The target was a bacterial MafI family immunity protein, or possibly one domain of it.

Target sequence: MTFDYRKLEEDLTQLLAAMTSLAPSEVSEVREFLAAGEYGVAFETLCGIIKEESKPVPKDVRRKIRELAERMKIDPTWWAGISNGE

Starting nanobody, numbered sequentially along the chain: EVQLVESGGGLVQPGGSLRLSCAASGFTLSDYIAAWFRQAPGKEREFVAESNRGGGTFYGASVVGRFTMSRDDSKNTVYLQMNSLRAEDTAVYYCAANLLREGGGPKRYWGQGTLVTVSS

All structures and effects described here were predicted, and none came from a binding measurement.

## Trial 1: R101G/R108V

The paired swaps R101G/R108V in CDR3 were predicted to impair binding severely. In the starting design, R101 formed salt bridges with target E29 and E52, and R108 formed one with target E38. Both positive charges were removed from beside an acidic surface, and the variant could not be placed reliably. The cost could not be divided between the swaps, and the starting design remained the incumbent.

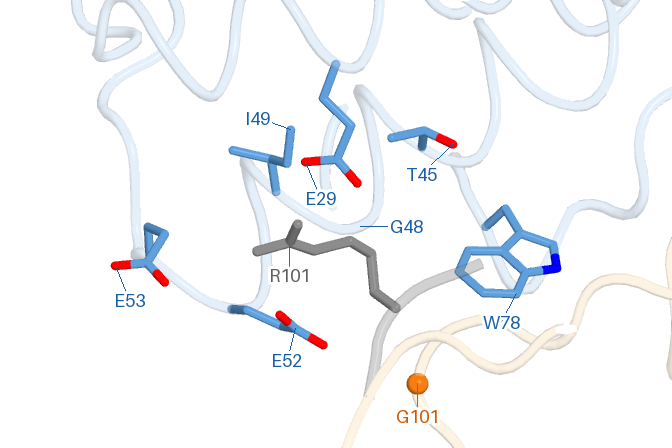
R101G near target E29, I49 and E52, with the old side chain in gray, the new one in orange and target residues in blue. Each close-up shows one of several predicted models, with close polar atoms joined by dashes; only those that persist from model to model count as bonds in the text.

## Trial 2: F58Y

With F58Y in CDR2, computed binding went down. Binder F58 sat in a largely hydrophobic cluster of target F3, Y5, L8, Y39 and M72. Tyrosine adds only a hydroxyl, yet the binding mode became uncertain, suggesting that the site lacked room or a hydrogen-bond partner for it. The swap was dropped.

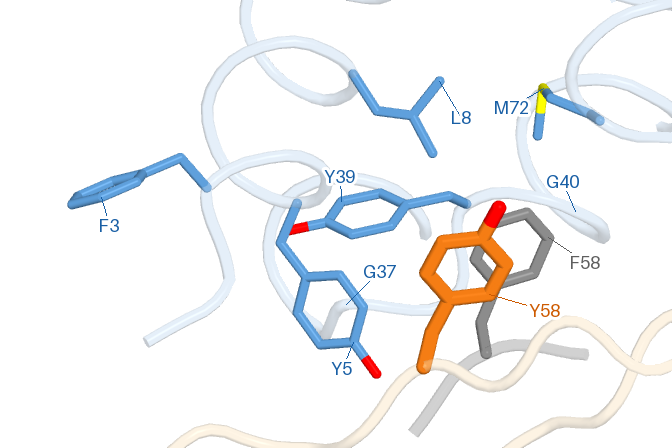
F58Y among target F3, Y5, L8, Y39 and M72.

## Trial 3: T57H/L100W/P106Y

T57H/L100W/P106Y was predicted to improve binding and became the incumbent. In CDR3, L100 had contacted only target W78, whereas W100 also reached T45, G48 and E52, donating a hydrogen bond to the last. P106 had rested against target F33, while Y106 lay along V41, E44 and T45 and hydrogen-bonded to E44. In CDR2, H57 only grazed target Y5, as threonine had.

The larger aromatic side chains plausibly covered more of the target's helical surface, although no swap was tested alone. The gain came despite the loss of both salt bridges from binder R101.

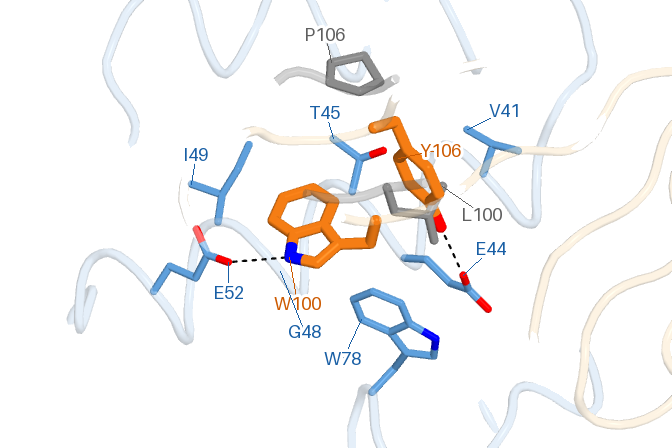
L100W and P106Y beside target V41, E44, T45, G48, E52 and W78.

## Trial 4: F58N

Computed binding fell sharply with F58N, which was discarded. The phenyl ring had filled the space among target F3, Y5, L8, Y39 and M72. A small polar amide probably could not replace that nonpolar contact, and no dependable complex emerged.

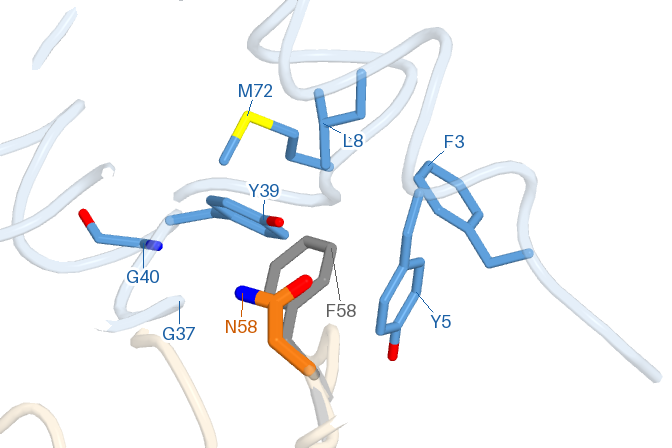
F58N in the site formed by target F3, Y5, L8, Y39 and M72.

## Trial 5: R101T

R101T left predicted binding essentially unchanged, and the incumbent was retained. By this stage binder R101 only brushed target E52, and threonine did the same, while binder Y106 added a contact with target F33. With its salt bridges already gone, the arginine apparently had little left to contribute.

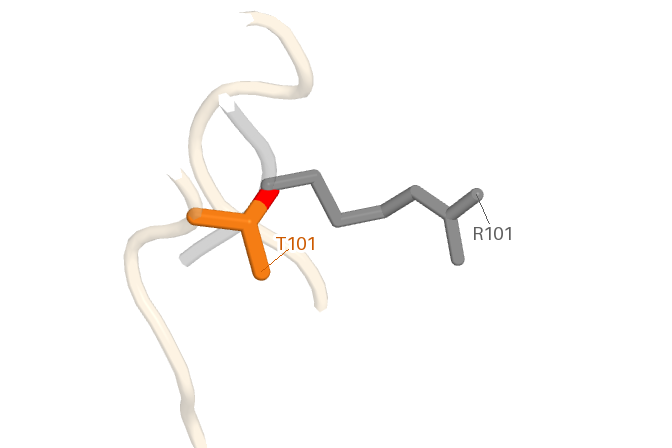
R101T, with no target residue near enough to be drawn.

## Trial 6: E102D/Y106F

Computed binding went up with E102D/Y106F, and both CDR3 swaps were carried forward. E102 had made marginal contact with target E52, and the shorter D102 made no consistent target contact. F106 lacked the tyrosine's hydrogen bond to target E44 and settled against F33 and V41. Elsewhere, binder G54 regained a backbone hydrogen bond to target K73, seen in the starting design, and W100 lost its bond to target E52.

Reduced repulsion between acidic residues or a better nonpolar fit of the ring could have helped, but the two were not separated.

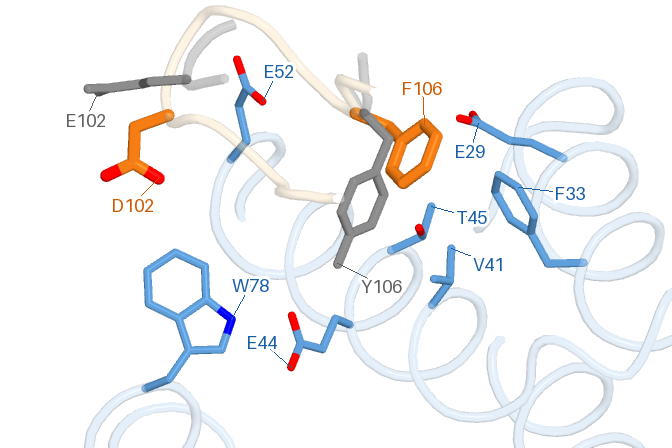
Y106F and E102D with target F33, V41, E44, T45 and E52.

## Trial 7: F58N/R101Y/F106P

A large drop in computed binding followed F58N/R101Y/F106P, and none of the swaps was kept. The variant had no well-defined position on the target. It lacked the ring at binder position 58, in the hydrophobic cluster, and the ring at 106, against target F33 and V41. R101 had been only a fringe contact. F58N had been damaging alone and could have accounted for the result.

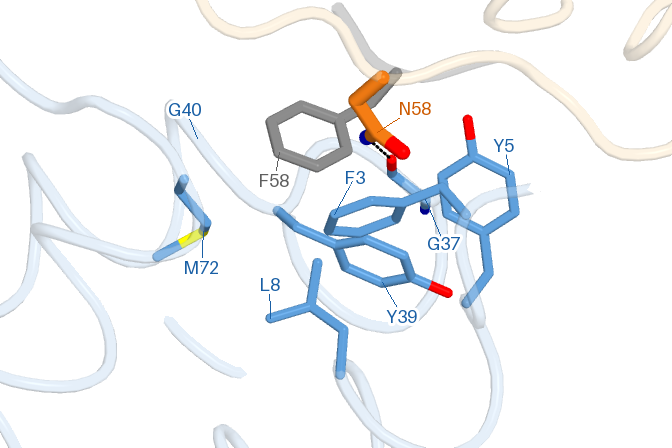
F58N surrounded by target F3, Y5, L8, Y39 and M72.

## Trial 8: I33F/R53K/G56L

I33F/R53K/G56L was predicted to impair binding greatly and was set aside. I33 in CDR1 fitted against target G40, V41 and E44. In CDR2, R53 now formed a salt bridge with target E44, and G56 lay at the edge of M72 and K73. Added bulk at 33 or 56 may have caused crowding, and lysine may have bridged less well, but the variant's placement was too uncertain to tell.

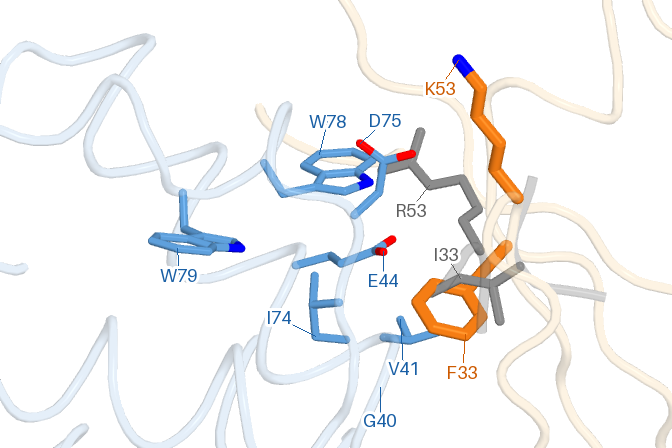
I33F and R53K near target G40, V41, E44, D75 and W78.

## Trial 9: G54F

The single CDR2 swap G54F was predicted to improve binding, giving a new incumbent. Glycine had offered a backbone hydrogen bond to target K73, whereas phenylalanine lay against D75 and P76. Aromatic rings stack well on proline, and this added surface probably drove the gain.

Other contacts adjusted. Binder N52 moved its hydrogen bond from the backbone of target M72 to that of K73, F58 gained contact with target G40, and W100 recovered its bond to target E52. Binder R53 lost its salt bridge, and N98 lost contact with target V41.

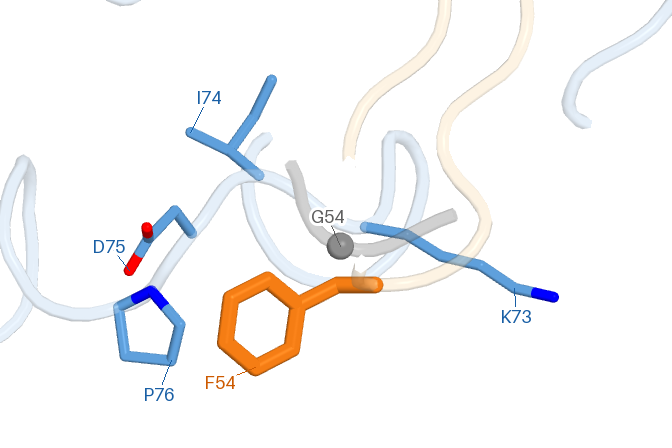
G54F beside target K73, I74, D75 and P76.

## Trial 10: F54G/F58N/W100L

With F54G/F58N/W100L, computed binding went down steeply, and the incumbent stood. Three binder rings were removed together: F54 from target D75 and P76, F58 from the hydrophobic cluster, and W100 from G48, E52 and W78. No reliable complex was modelled. Glycine and leucine had both been workable in the starting design, so F58N was the likeliest main cause.

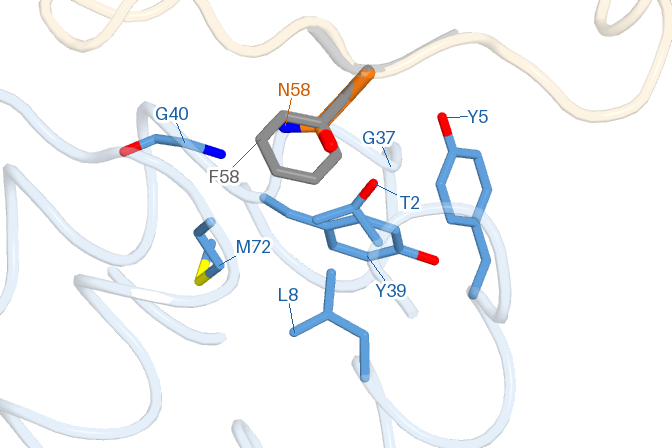
F58N overlaid on the incumbent's pose, with target Y5, L8, Y39, G40 and M72.

## Trial 11: I33H/G103Q

I33H/G103Q was predicted to weaken binding considerably and was not adopted. Isoleucine had supplied a compact nonpolar surface to target G40, V41 and E44, and the backbone of G103 in CDR3 had hydrogen-bonded to target E52. A polar ring may have suited the first site poorly, or glutamine may have disturbed the loop. The variant's orientation was unresolved, leaving both explanations open.

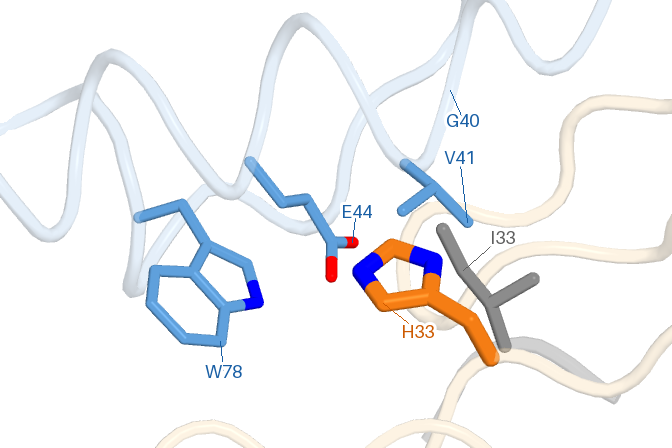
I33H facing target G40, V41, E44 and W78.

## Trial 12: R108Y

R108Y caused a large fall in computed binding and was rejected. Binder R108 had paired with target E38, which tyrosine cannot do by charge, and the variant had no trustworthy fit. Binder F37, F47 and the acidic E50 also bordered target E38, so the arginine may have been offsetting a partly enclosed concentration of negative charge.

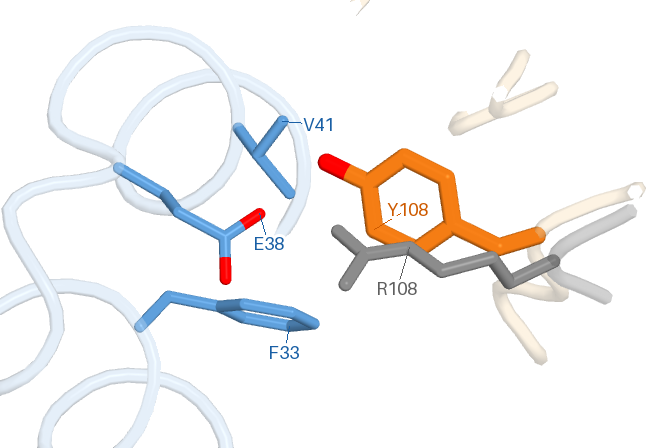
R108Y near target F33, E38 and V41.

## Trial 13: G56R

Predicted binding was much poorer with G56R, so glycine stayed. G56 had only skimmed target M72 and K73, and the variant could not be positioned with confidence. So slight a contact did not explain the result. The CDR2 turn may have needed glycine's flexibility or small size, which would also fit the outcome of the variant containing G56L.

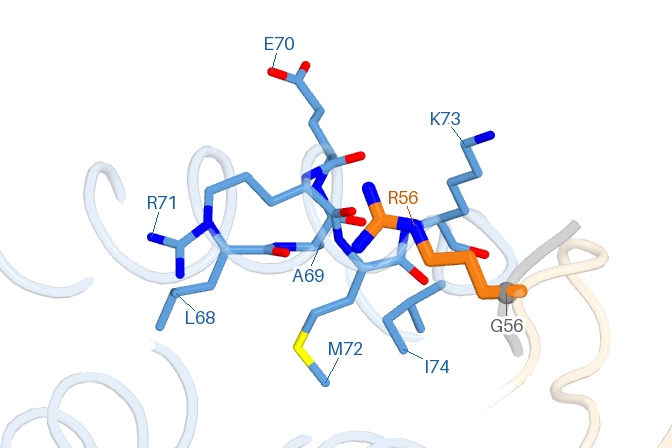
G56R alongside target R71, M72, K73 and I74.

## Trial 14: G104L

G104L made no appreciable difference to computed binding and was not carried forward. The backbone of G104 in CDR3 had hydrogen-bonded to target E52, whereas leucine made no lasting contact. Binder W100 also lost its bond to target E52, and F106 its contact with target V41. These interactions appeared dispensable, or were offset in ways the contacts did not show.

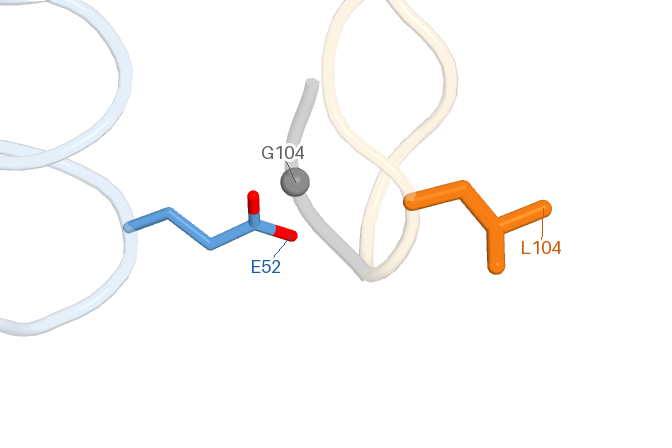
G104L next to target E52.

## Trial 15: N52Y

The CDR2 swap N52Y was predicted to impair binding strongly, and the incumbent was kept. Binder N52 had hydrogen-bonded to the backbone of target K73. In the variant the nanobody shifted, placing Y52 against target E9, T13, L34 and A35. Binder I33 left target G40, and the hydrogen bonds from binder Y59 to target Y5 and from W100 to target E52 were lost. Tyrosine was probably too large for the original site.

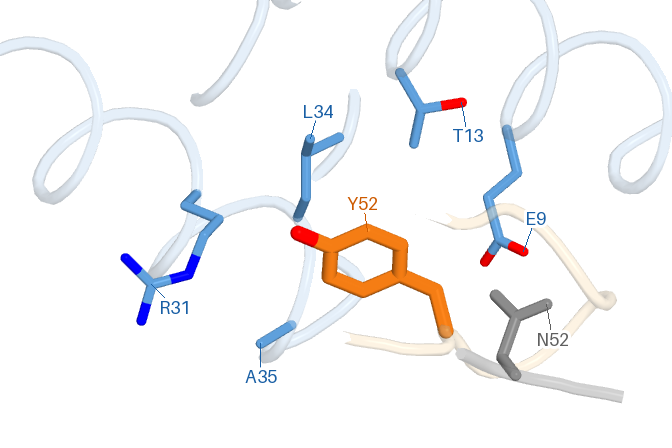
N52Y with target E9, T13, L34 and A35, the earlier binder superposed on the variant's pose.

## Trial 16: F58Y

When F58Y was applied to the current incumbent, computed binding went down markedly, and the swap was again dropped. F58 had been nestled among target Y5, L8, Y39, G40 and M72, and the tyrosine variant had no credible binding mode. The contacts gained elsewhere since trial 2 evidently did not compensate for a hydroxyl in this site.

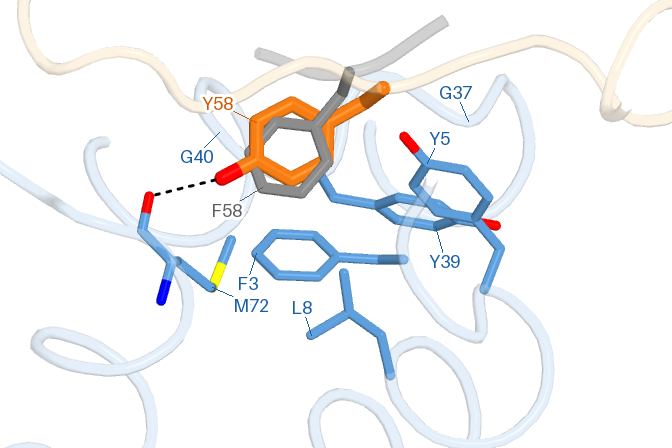
F58Y against target Y5, L8, Y39, G40 and M72.

## Trial 17: N52K/F58W

N52K/F58W was predicted to impair binding heavily and did not replace the incumbent. Lysine replaced the short amide bonded to the backbone of target K73, and tryptophan put a larger ring into the hydrophobic cluster. The complex could not be modelled with confidence. Either swap might have overfilled its site, but neither was tried alone.

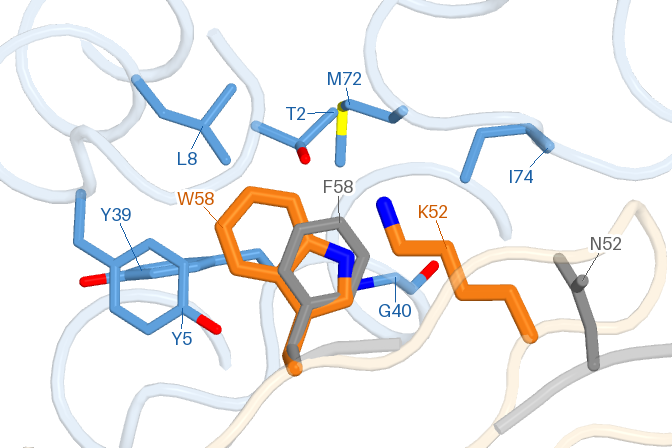
F58W and N52K near target Y5, L8, Y39, M72 and I74.

## Final design and target preferences

The best design came from trial 9 and differed from the start by G54F/T57H/L100W/E102D/P106F. Its interface was modelled with confidence, and its predicted binding was far better than that of the starting nanobody.

Final sequence: EVQLVESGGGLVQPGGSLRLSCAASGFTLSDYIAAWFRQAPGKEREFVAESNRFGGHFYGASVVGRFTMSRDDSKNTVYLQMNSLRAEDTAVYYCAANLWRDGGGFKRYWGQGTLVTVSS

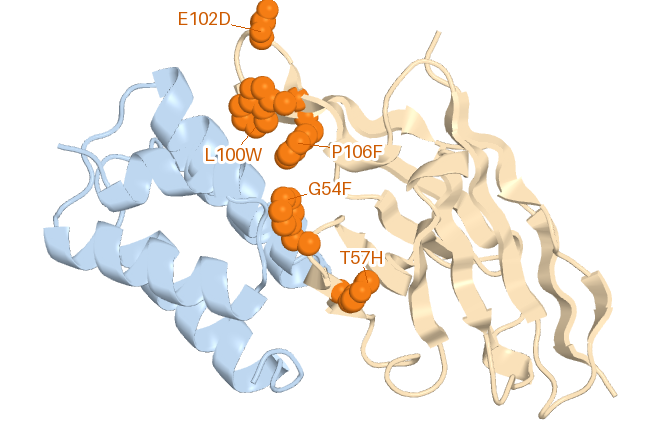
The final complex, with the target in pale blue, the binder in pale orange and side chains differing from the start as orange spheres.

The predictions favored an interface built on well-fitted aromatic rings. Binder position 58 needed phenylalanine among target Y5, L8, Y39, G40 and M72, and even tyrosine was disfavored. Phenylalanine at 54, against target D75 and P76, was the only gain traced to a single swap. W100, against target G48, E52 and W78, and F106, finally against V41, E44, T45 and W78, arrived in beneficial combinations.

The predictions also favored keeping binder R108 paired with target E38, the small N52 bonded to the backbone of target K73, and glycine at 56. Keeping I33 against target G40, V41 and E44 appeared prudent, although it was changed only alongside other residues. Binder positions 101 and 104 each tolerated a swap once the CDR3 rings were present, without predicted benefit. The changes to avoid were polar or smaller side chains at 58, bulk at 52 or 56, and loss of the positive charge at 108.